# Mutating a minibinder against an Anaerovibrio uracil-DNA glycosylase family protein

The starting design is a helical minibinder of 63 residues that lies across loops and adjoining helices of its target, a uracil-DNA glycosylase family protein from Anaerovibrio.

Target sequence: MAKFHETIKKCRECGIRKYQHPLVDNAPVGNKIIMFVDFVAPFIPSELVNENSAAFPVKKILEPLTRKWQYDGYEFYHTYMCKCLPLLDGIQRKPFKFELQACFTHLQDEIRTLKPQAVFLMGNSTYLTFLSFLRIPFRKWKGFYFEPYVHNKTPYIPITHPSLIVKNNMRNYDLYLDGLNNVLNRCINNK

Starting design: MKTPEERHKAMSFAAKEFNKAWDKAGGIDQEFGKEFVDFAYKNVDSPNFEEMVKKFLKEYLSQ

In silico complex, binder last:
């Protein structure tokens, strides 16, 4: 199980590792796992490099939902489609699809090993890139979340990026979290 | 010589064109991808960079 974790930490496939090591969350130890996938690793100031909250800032936004499910024994694992930080002139640049494709094998290994009960795909870039690599037909996104898309018995749930909800409309924050909770209950508890 | 902002716009253009080619071809191999990045970095200051990008990708797609 921990082999994918060490493989990611040692990866040099992106060619851009020299700026920041690949970001990887703590490996879950149980079998009740819910996964969140973001698009590109953010820059982490060197004084914060050892802080999980700096590496995965959306965890704070999702805390009311995740705390509820953690009380019932669920663990949450966060990851990025692009785990390395692509820079040009010291500023983040857009990753190329071949770079995302190289990193995608790590995401496939994470999913295969962890066998999450549900996978959230955070934001349009994440959702469309993920489906493109799996050769799943694209669908237009409407609202905060879409109905789960089941692939190899795993439900994938496209969602509006949590940061956009906090940034643009805190009034919808409670509705957003309720929606995520409801779809999780449907996927995991058949409700 | 381009400013950092102009270089970032140029590289964003290169990424968009590469990703269009990637989608059209159903994938692009890693060696060509690395070649393209090297080409883009070496040529980003060129005044005709966008034309060079399109030509580079067109030759690949025509094979």
């Amino acid at each position: 199980m921990a082999k994918f974790h060490e493989t990611i930490k040692k990866c040099r496939e992106c060619g851009i590792r020299k700026y920041q090591h690949p970001l990887v969350d703590n490996a879950p130890v149980g079998n009740k796992i819910i996964m969140f996938v973001d698009f590109v690793a953010p820059f982490i100031p060197s004084e914060l490099v050892n802080e999980n909250s700096a590496a995965f800032p959306v965890k704070k936004i999702l805390e009311p939902l995740t705390r509820k499910w953690q009380y019932d024994g669920y663990e949450f694992y966060h990851t990025y489609m692009c785990k390395c930080l692509p820079l040009l002139d010291g500023i983040q640049r857009k990753p190329f699809k071949f770079e995302l494709q190289a990193c995608f094998t790590h995401l496939q290994d994470e999913i295969r090993t962890l066998k999450p009960q549900a996978v959230f795909l955070m934001g349009n870039s994440t959702y469309l890139t993920f489906l493109s690599f799996l050769r799943i037909p694209f669908r237009k996104w409407k609202g905060f979340y879409f109905e789960p898309y089941v692939h190899n018995k795993t439900p994938y749930i496209p969602i509006t990026h949590p940061s956009l909800i906090v940034k643009n409309n805190m009034r919808n924050y409670d509705l957003y979290l309720d929606g995520l909770n409801n779809v999780l209950n449907r996927c995991i508890n058949n409700k | 010589m381009k400013t950092p902002e102009e270089r970032h716009k140029a590289m964003s253009f290169a990424a968009k064109e590469f990703n269009k080619a990637w989608d059209k071809a159903g994938g692009i191999d890693q060696e060509f991808g690395k070649e393209f990045v090297d080409f883009a970095y070496k040529n980003v200051d060129s005044p005709n960079f966008e034309e060079m990008v399109k030509k580079f990708l067109k030759e690949y797609l025509s094979q």

Binder residues M11, A15 and F18 in helix 1, with F36 and V37 in helix 2, gather around a hydrophobic patch formed by the target's L88, F96 and F98. On either side, binder R7 and D23 form salt bridges with target D89 and K97, respectively. All structures here are computed rather than measured, as is every judgment that a mutation strengthens, weakens or preserves binding.

Each variant is made from, and compared with, the best design so far, called the reference. Mutations always refer to the binder.

## Variant 1: P4F

P4F, in helix 1, is predicted to be harmless but no improvement. Proline only grazes target D89, and phenylalanine does the same, so the larger side chain apparently finds nothing useful to cover. The starting design remains the reference.

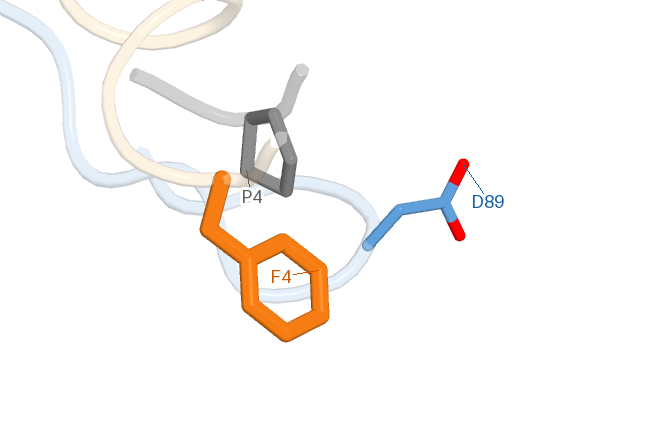
P4F beside target D89, with the old side chain in gray, the new one in orange and the target in blue. These views use one predicted model apiece and draw its polar contacts as dashes; the text counts only contacts that most of the models share.

## Variant 2: V37M

With V37M in helix 2, predicted binding is much weaker. Valine rests against target F96 and F98, whereas the methionine variant cannot be placed reliably on the target. A short, branched side chain may fit beside these rings where a longer one cannot. V37 stays.

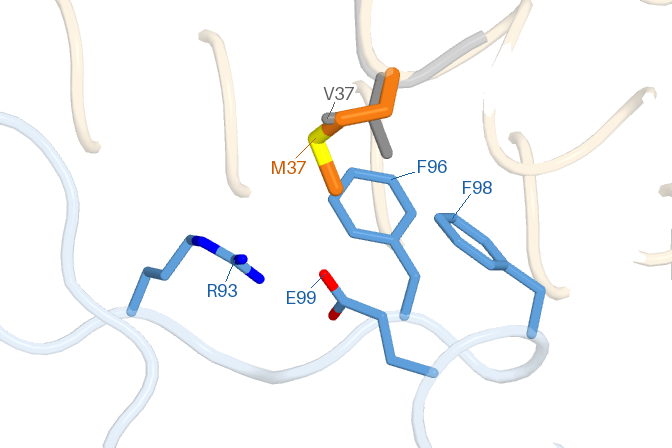
V37M with target R93, F96, F98 and E99.

## Variant 3: W22Q

The W22Q variant is expected to be a much weaker binder. From helix 1, tryptophan lies against target K97, Q101 and F133; with glutamine, the model finds no dependable binding arrangement. A small polar amide probably cannot replace the broad aromatic surface, and the mutation is dropped.

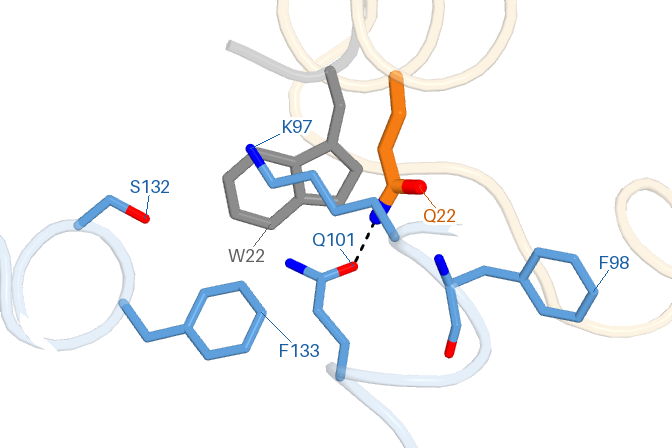
W22Q with target K97, F98, Q101, S132 and F133.

## Variant 4: A15R

By the model, A15R makes the design far less likely to bind. This helix 1 alanine sits against target K94 and F96. The variant's placement is uncertain, but arginine plausibly crowds the site while bringing a positive charge near the target lysine. The reference is unchanged.

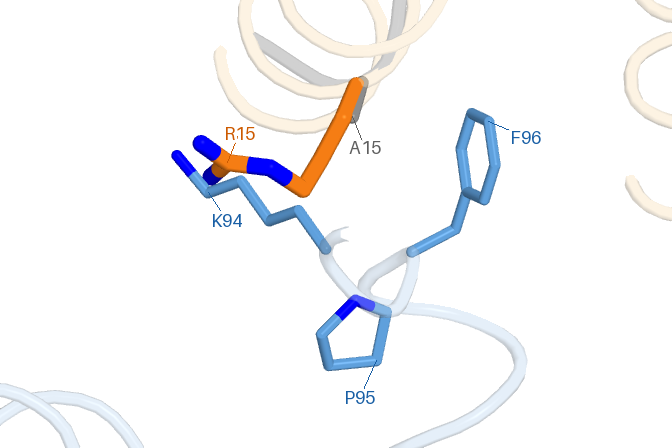
A15R laid onto the earlier design's pose, near target K94, P95 and F96.

## Variant 5: Q30N

Q30N, in helix 2, is predicted to be helpful. Glutamine contacts target F98 and hydrogen-bonds to its backbone. Asparagine, one methylene shorter, bonds instead to the backbone of target E13, in a separate loop. Elsewhere, binder H8 gains contact with target R93. The shorter amide may let the binder settle more favorably, and this variant becomes the reference.

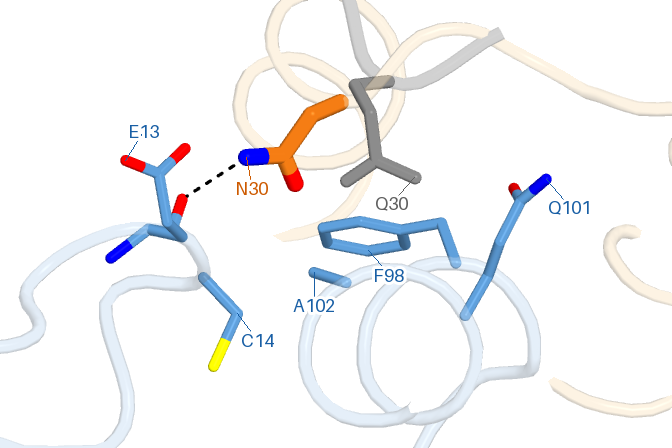
Q30N with target E13, C14, F98, Q101 and A102.

## Variant 6: Y41M

Predicted binding is far weaker after Y41M. The helix 2 tyrosine leans on target L88 and R93, and hydrogen-bonds to R93 and the backbone of target L87. Methionine keeps only the L88 contact, and binder W22 also loses a contact it makes with target F98 in the reference. The site seems to need polar bonding as well as hydrophobic bulk, so Y41 is retained.

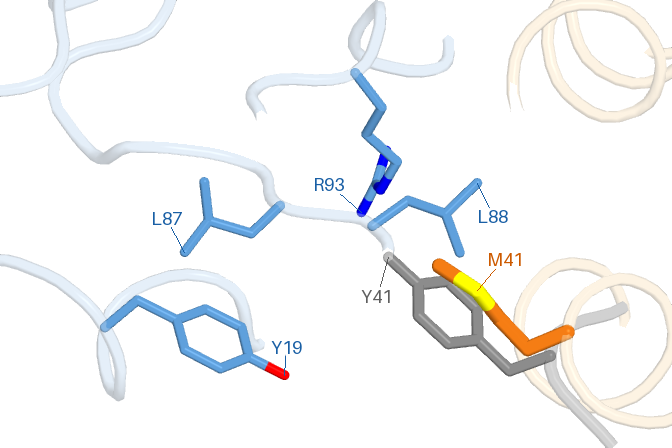
Y41M with target Y19, L87, L88 and R93.

## Variant 7: G33F

G33F, in helix 2, is predicted to be very harmful. Glycine makes only glancing contact with target F98, and the phenylalanine variant has no well-defined position on the target. Glycine's lack of a side chain may be what lets the helix approach so closely. The mutation is discarded.

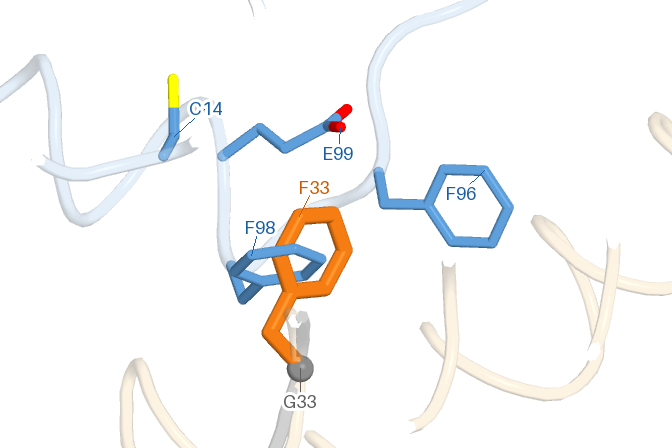
G33F laid onto the earlier design's pose, near target C14, F96, F98 and E99.

## Variant 8: S12D

With S12D in helix 1, the design is expected to be a stronger binder. Serine has no consistent partner, whereas aspartate lies against target K94 and forms a salt bridge with it. Pairing opposite charges is the likely source of the gain. S12D joins Q30N in the reference.

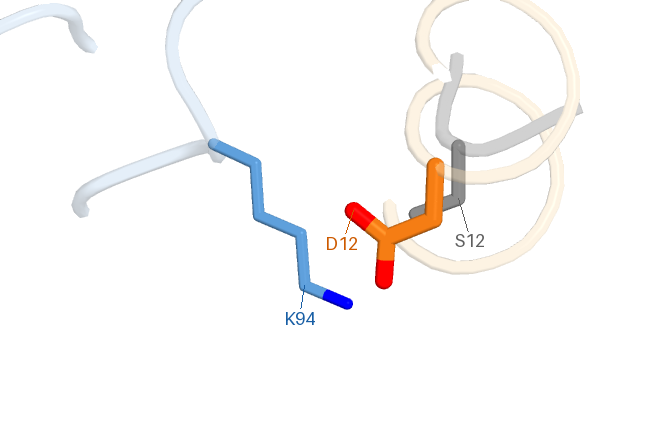
S12D beside target K94.

## Variant 9: W22F

Predicted binding is stronger with W22F, which is carried forward. Both rings contact target K97, F98, Q101 and F133, so the contacts alone do not explain the gain. Taken with W22Q, the result suggests that the site favors an aromatic side chain and may accommodate the smaller ring more comfortably.

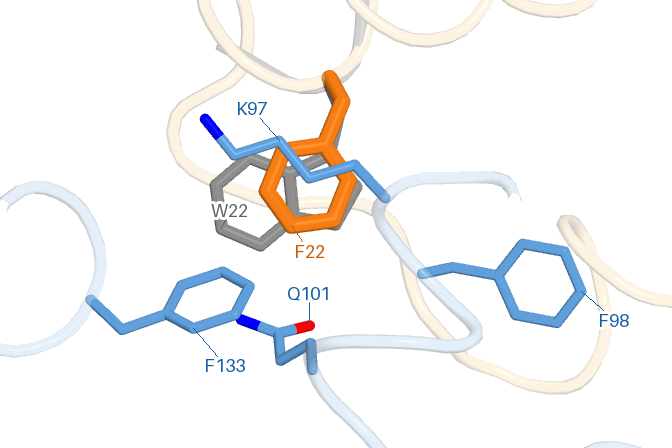
W22F with target K97, F98, Q101 and F133.

## Variant 10: R7S

The R7S variant is much less likely to bind, according to the model. Arginine reaches from helix 1 to form a salt bridge with target D89, while serine merely brushes target L88 and D89. Losing both reach and charge probably accounts for the drop, and R7 is kept.

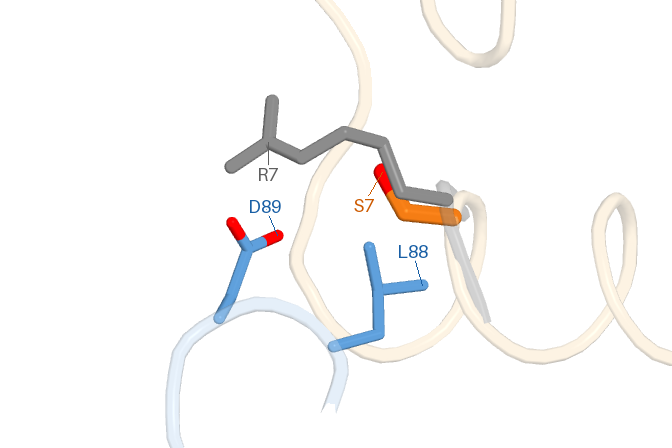
R7S with target L88 and D89.

## Variant 11: N30G

N30G is predicted to be strongly harmful. In the current reference, asparagine bonds to the backbone of target E13 and also rests on target F98. Glycine keeps just a faint contact with F98, and the binder shifts on the target. The amide may act as a positioning anchor, and glycine could also loosen helix 2. N30 stays.

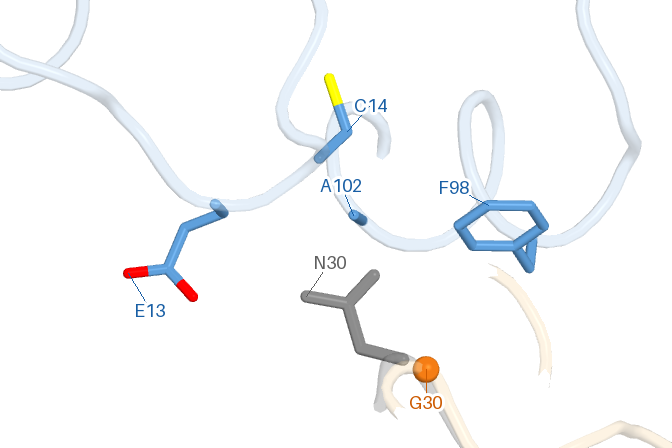
N30G with target E13, C14, F98 and A102.

## Variant 12: D23W

D23W, in helix 1, yields what is expected to be a far weaker binder. Aspartate's salt bridge with target K97 gives way to tryptophan packing against target K97, S132 and F133. The wider contact apparently fails to repay the lost charge pair, so the reference keeps D23.

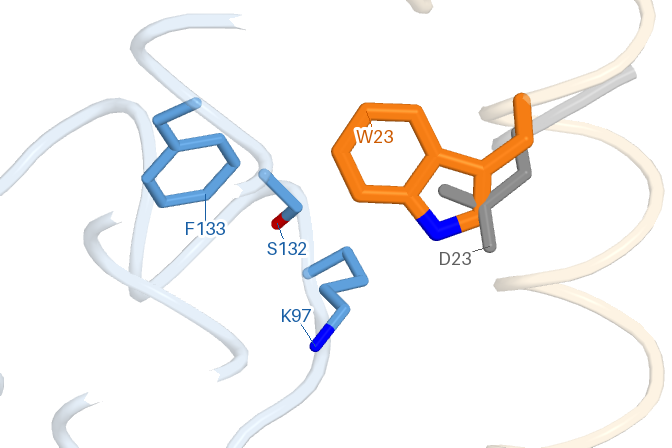
D23W with target K97, S132 and F133.

## Variant 13: A14V

For A14V, predicted binding is much weaker. This helix 1 alanine scarcely reaches target F96, while valine makes firmer contact with it, which does not explain the loss. The branched side chain might disturb neighboring residues or the helix itself. A14 is retained.

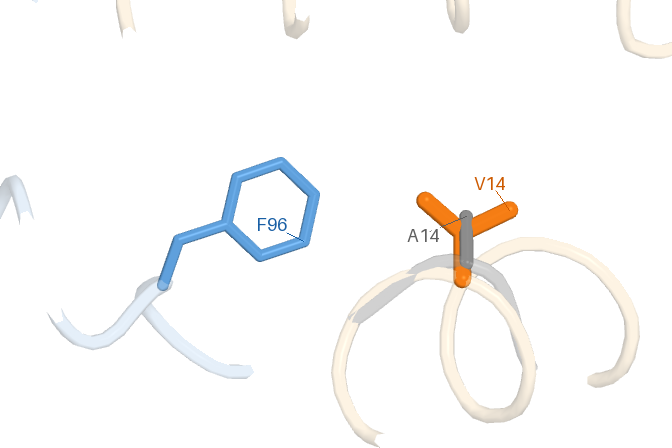
A14V beside target F96.

## Variant 14: A15V

A15V makes the design more likely to bind, by the model. In the current reference, alanine contacts only target F96. Valine reaches target K94 as well, and binder D23 gains packing against target K97. A modest hydrophobic enlargement seems to fill space that does not suit the long, charged arginine tried earlier. A15V enters the reference.

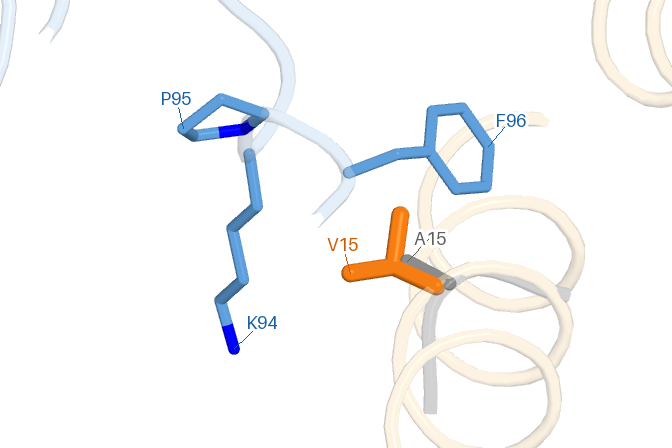
A15V with target K94, P95 and F96.

## Variant 15: G33I

The G33I variant is expected to be a much weaker binder. Glycine skims target F98, and with isoleucine no trustworthy arrangement of the complex emerges. An aliphatic side chain thus fares like the aromatic one, which points to a lack of room. G33 stays.

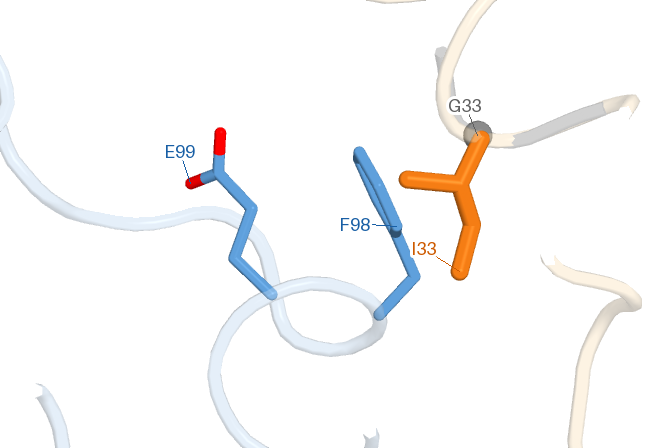
G33I laid onto the earlier design's pose, near target F98 and E99.

## Variant 16: Y41K

Y41K is predicted to be highly harmful. Tyrosine engages target L87, L88 and R93, but the lysine variant cannot be positioned with confidence. Like methionine, lysine lacks the ring and hydroxyl, and its charge may also repel target R93. The reference keeps Y41.

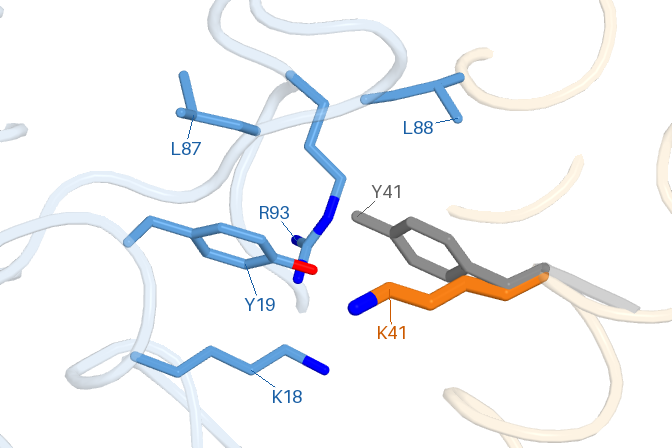
Y41K laid onto the earlier design's pose, near target K18, Y19, L87, L88 and R93.

## The final design: S12D+A15V+W22F+Q30N

The best design overall carries S12D+A15V+W22F+Q30N. It is expected to be a much stronger binder than the starting design, and its interface is modelled with confidence.

Final sequence: MKTPEERHKAMDFAVKEFNKAFDKAGGIDNEFGKEFVDFAYKNVDSPNFEEMVKKFLKEYLSQ

In this complex, binder D12 still lies against target K94, although the salt bridge seen earlier is no longer evident. Binder K34, never mutated, now contacts target C14 and F98 and hydrogen-bonds to the backbone of target E13.

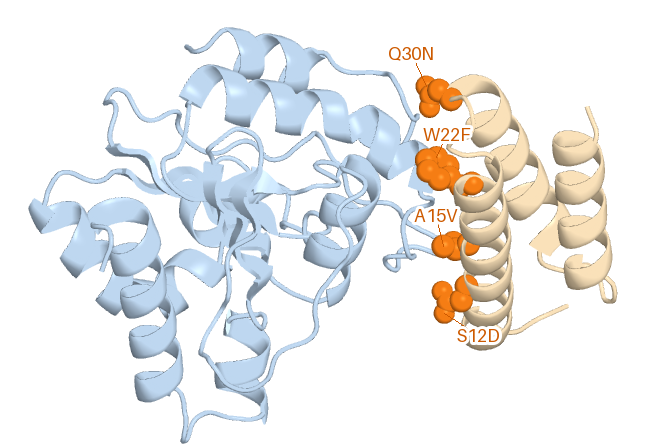
The whole final complex, with the target in pale blue, the binder in pale orange and the side chains of S12D+A15V+W22F+Q30N as orange spheres.

## What this target wants from a binder

The predictions favor a closely fitted hydrophobic surface over target L88, F96 and F98, supplied by binder M11, V15, F18, F22, F36 and V37. Among the side chains tried, they prefer compact valines at positions 15 and 37 and phenylalanine at 22. M11, F18 and F36 are untested, so their roles rest on modelled contacts alone, as do those of the hydrogen-bonding H8, N19 and K34.

Around this core, the predictions favor complementary charges: binder R7 facing target D89, and binder D12 and D23 facing target K94 and K97. They also favor a short amide at binder position 30, bonding to the backbone of target E13, and tyrosine at 41, bonding to target L87 and R93.

The changes to avoid, by the model, are added bulk at binder positions 14 and 33, long side chains at 15 and 37, loss of the ring at 22 or 41, and removal of the polar anchors at 7, 23 and 30. Extra contact alone does not ensure stronger predicted binding; size and chemistry must also suit the site.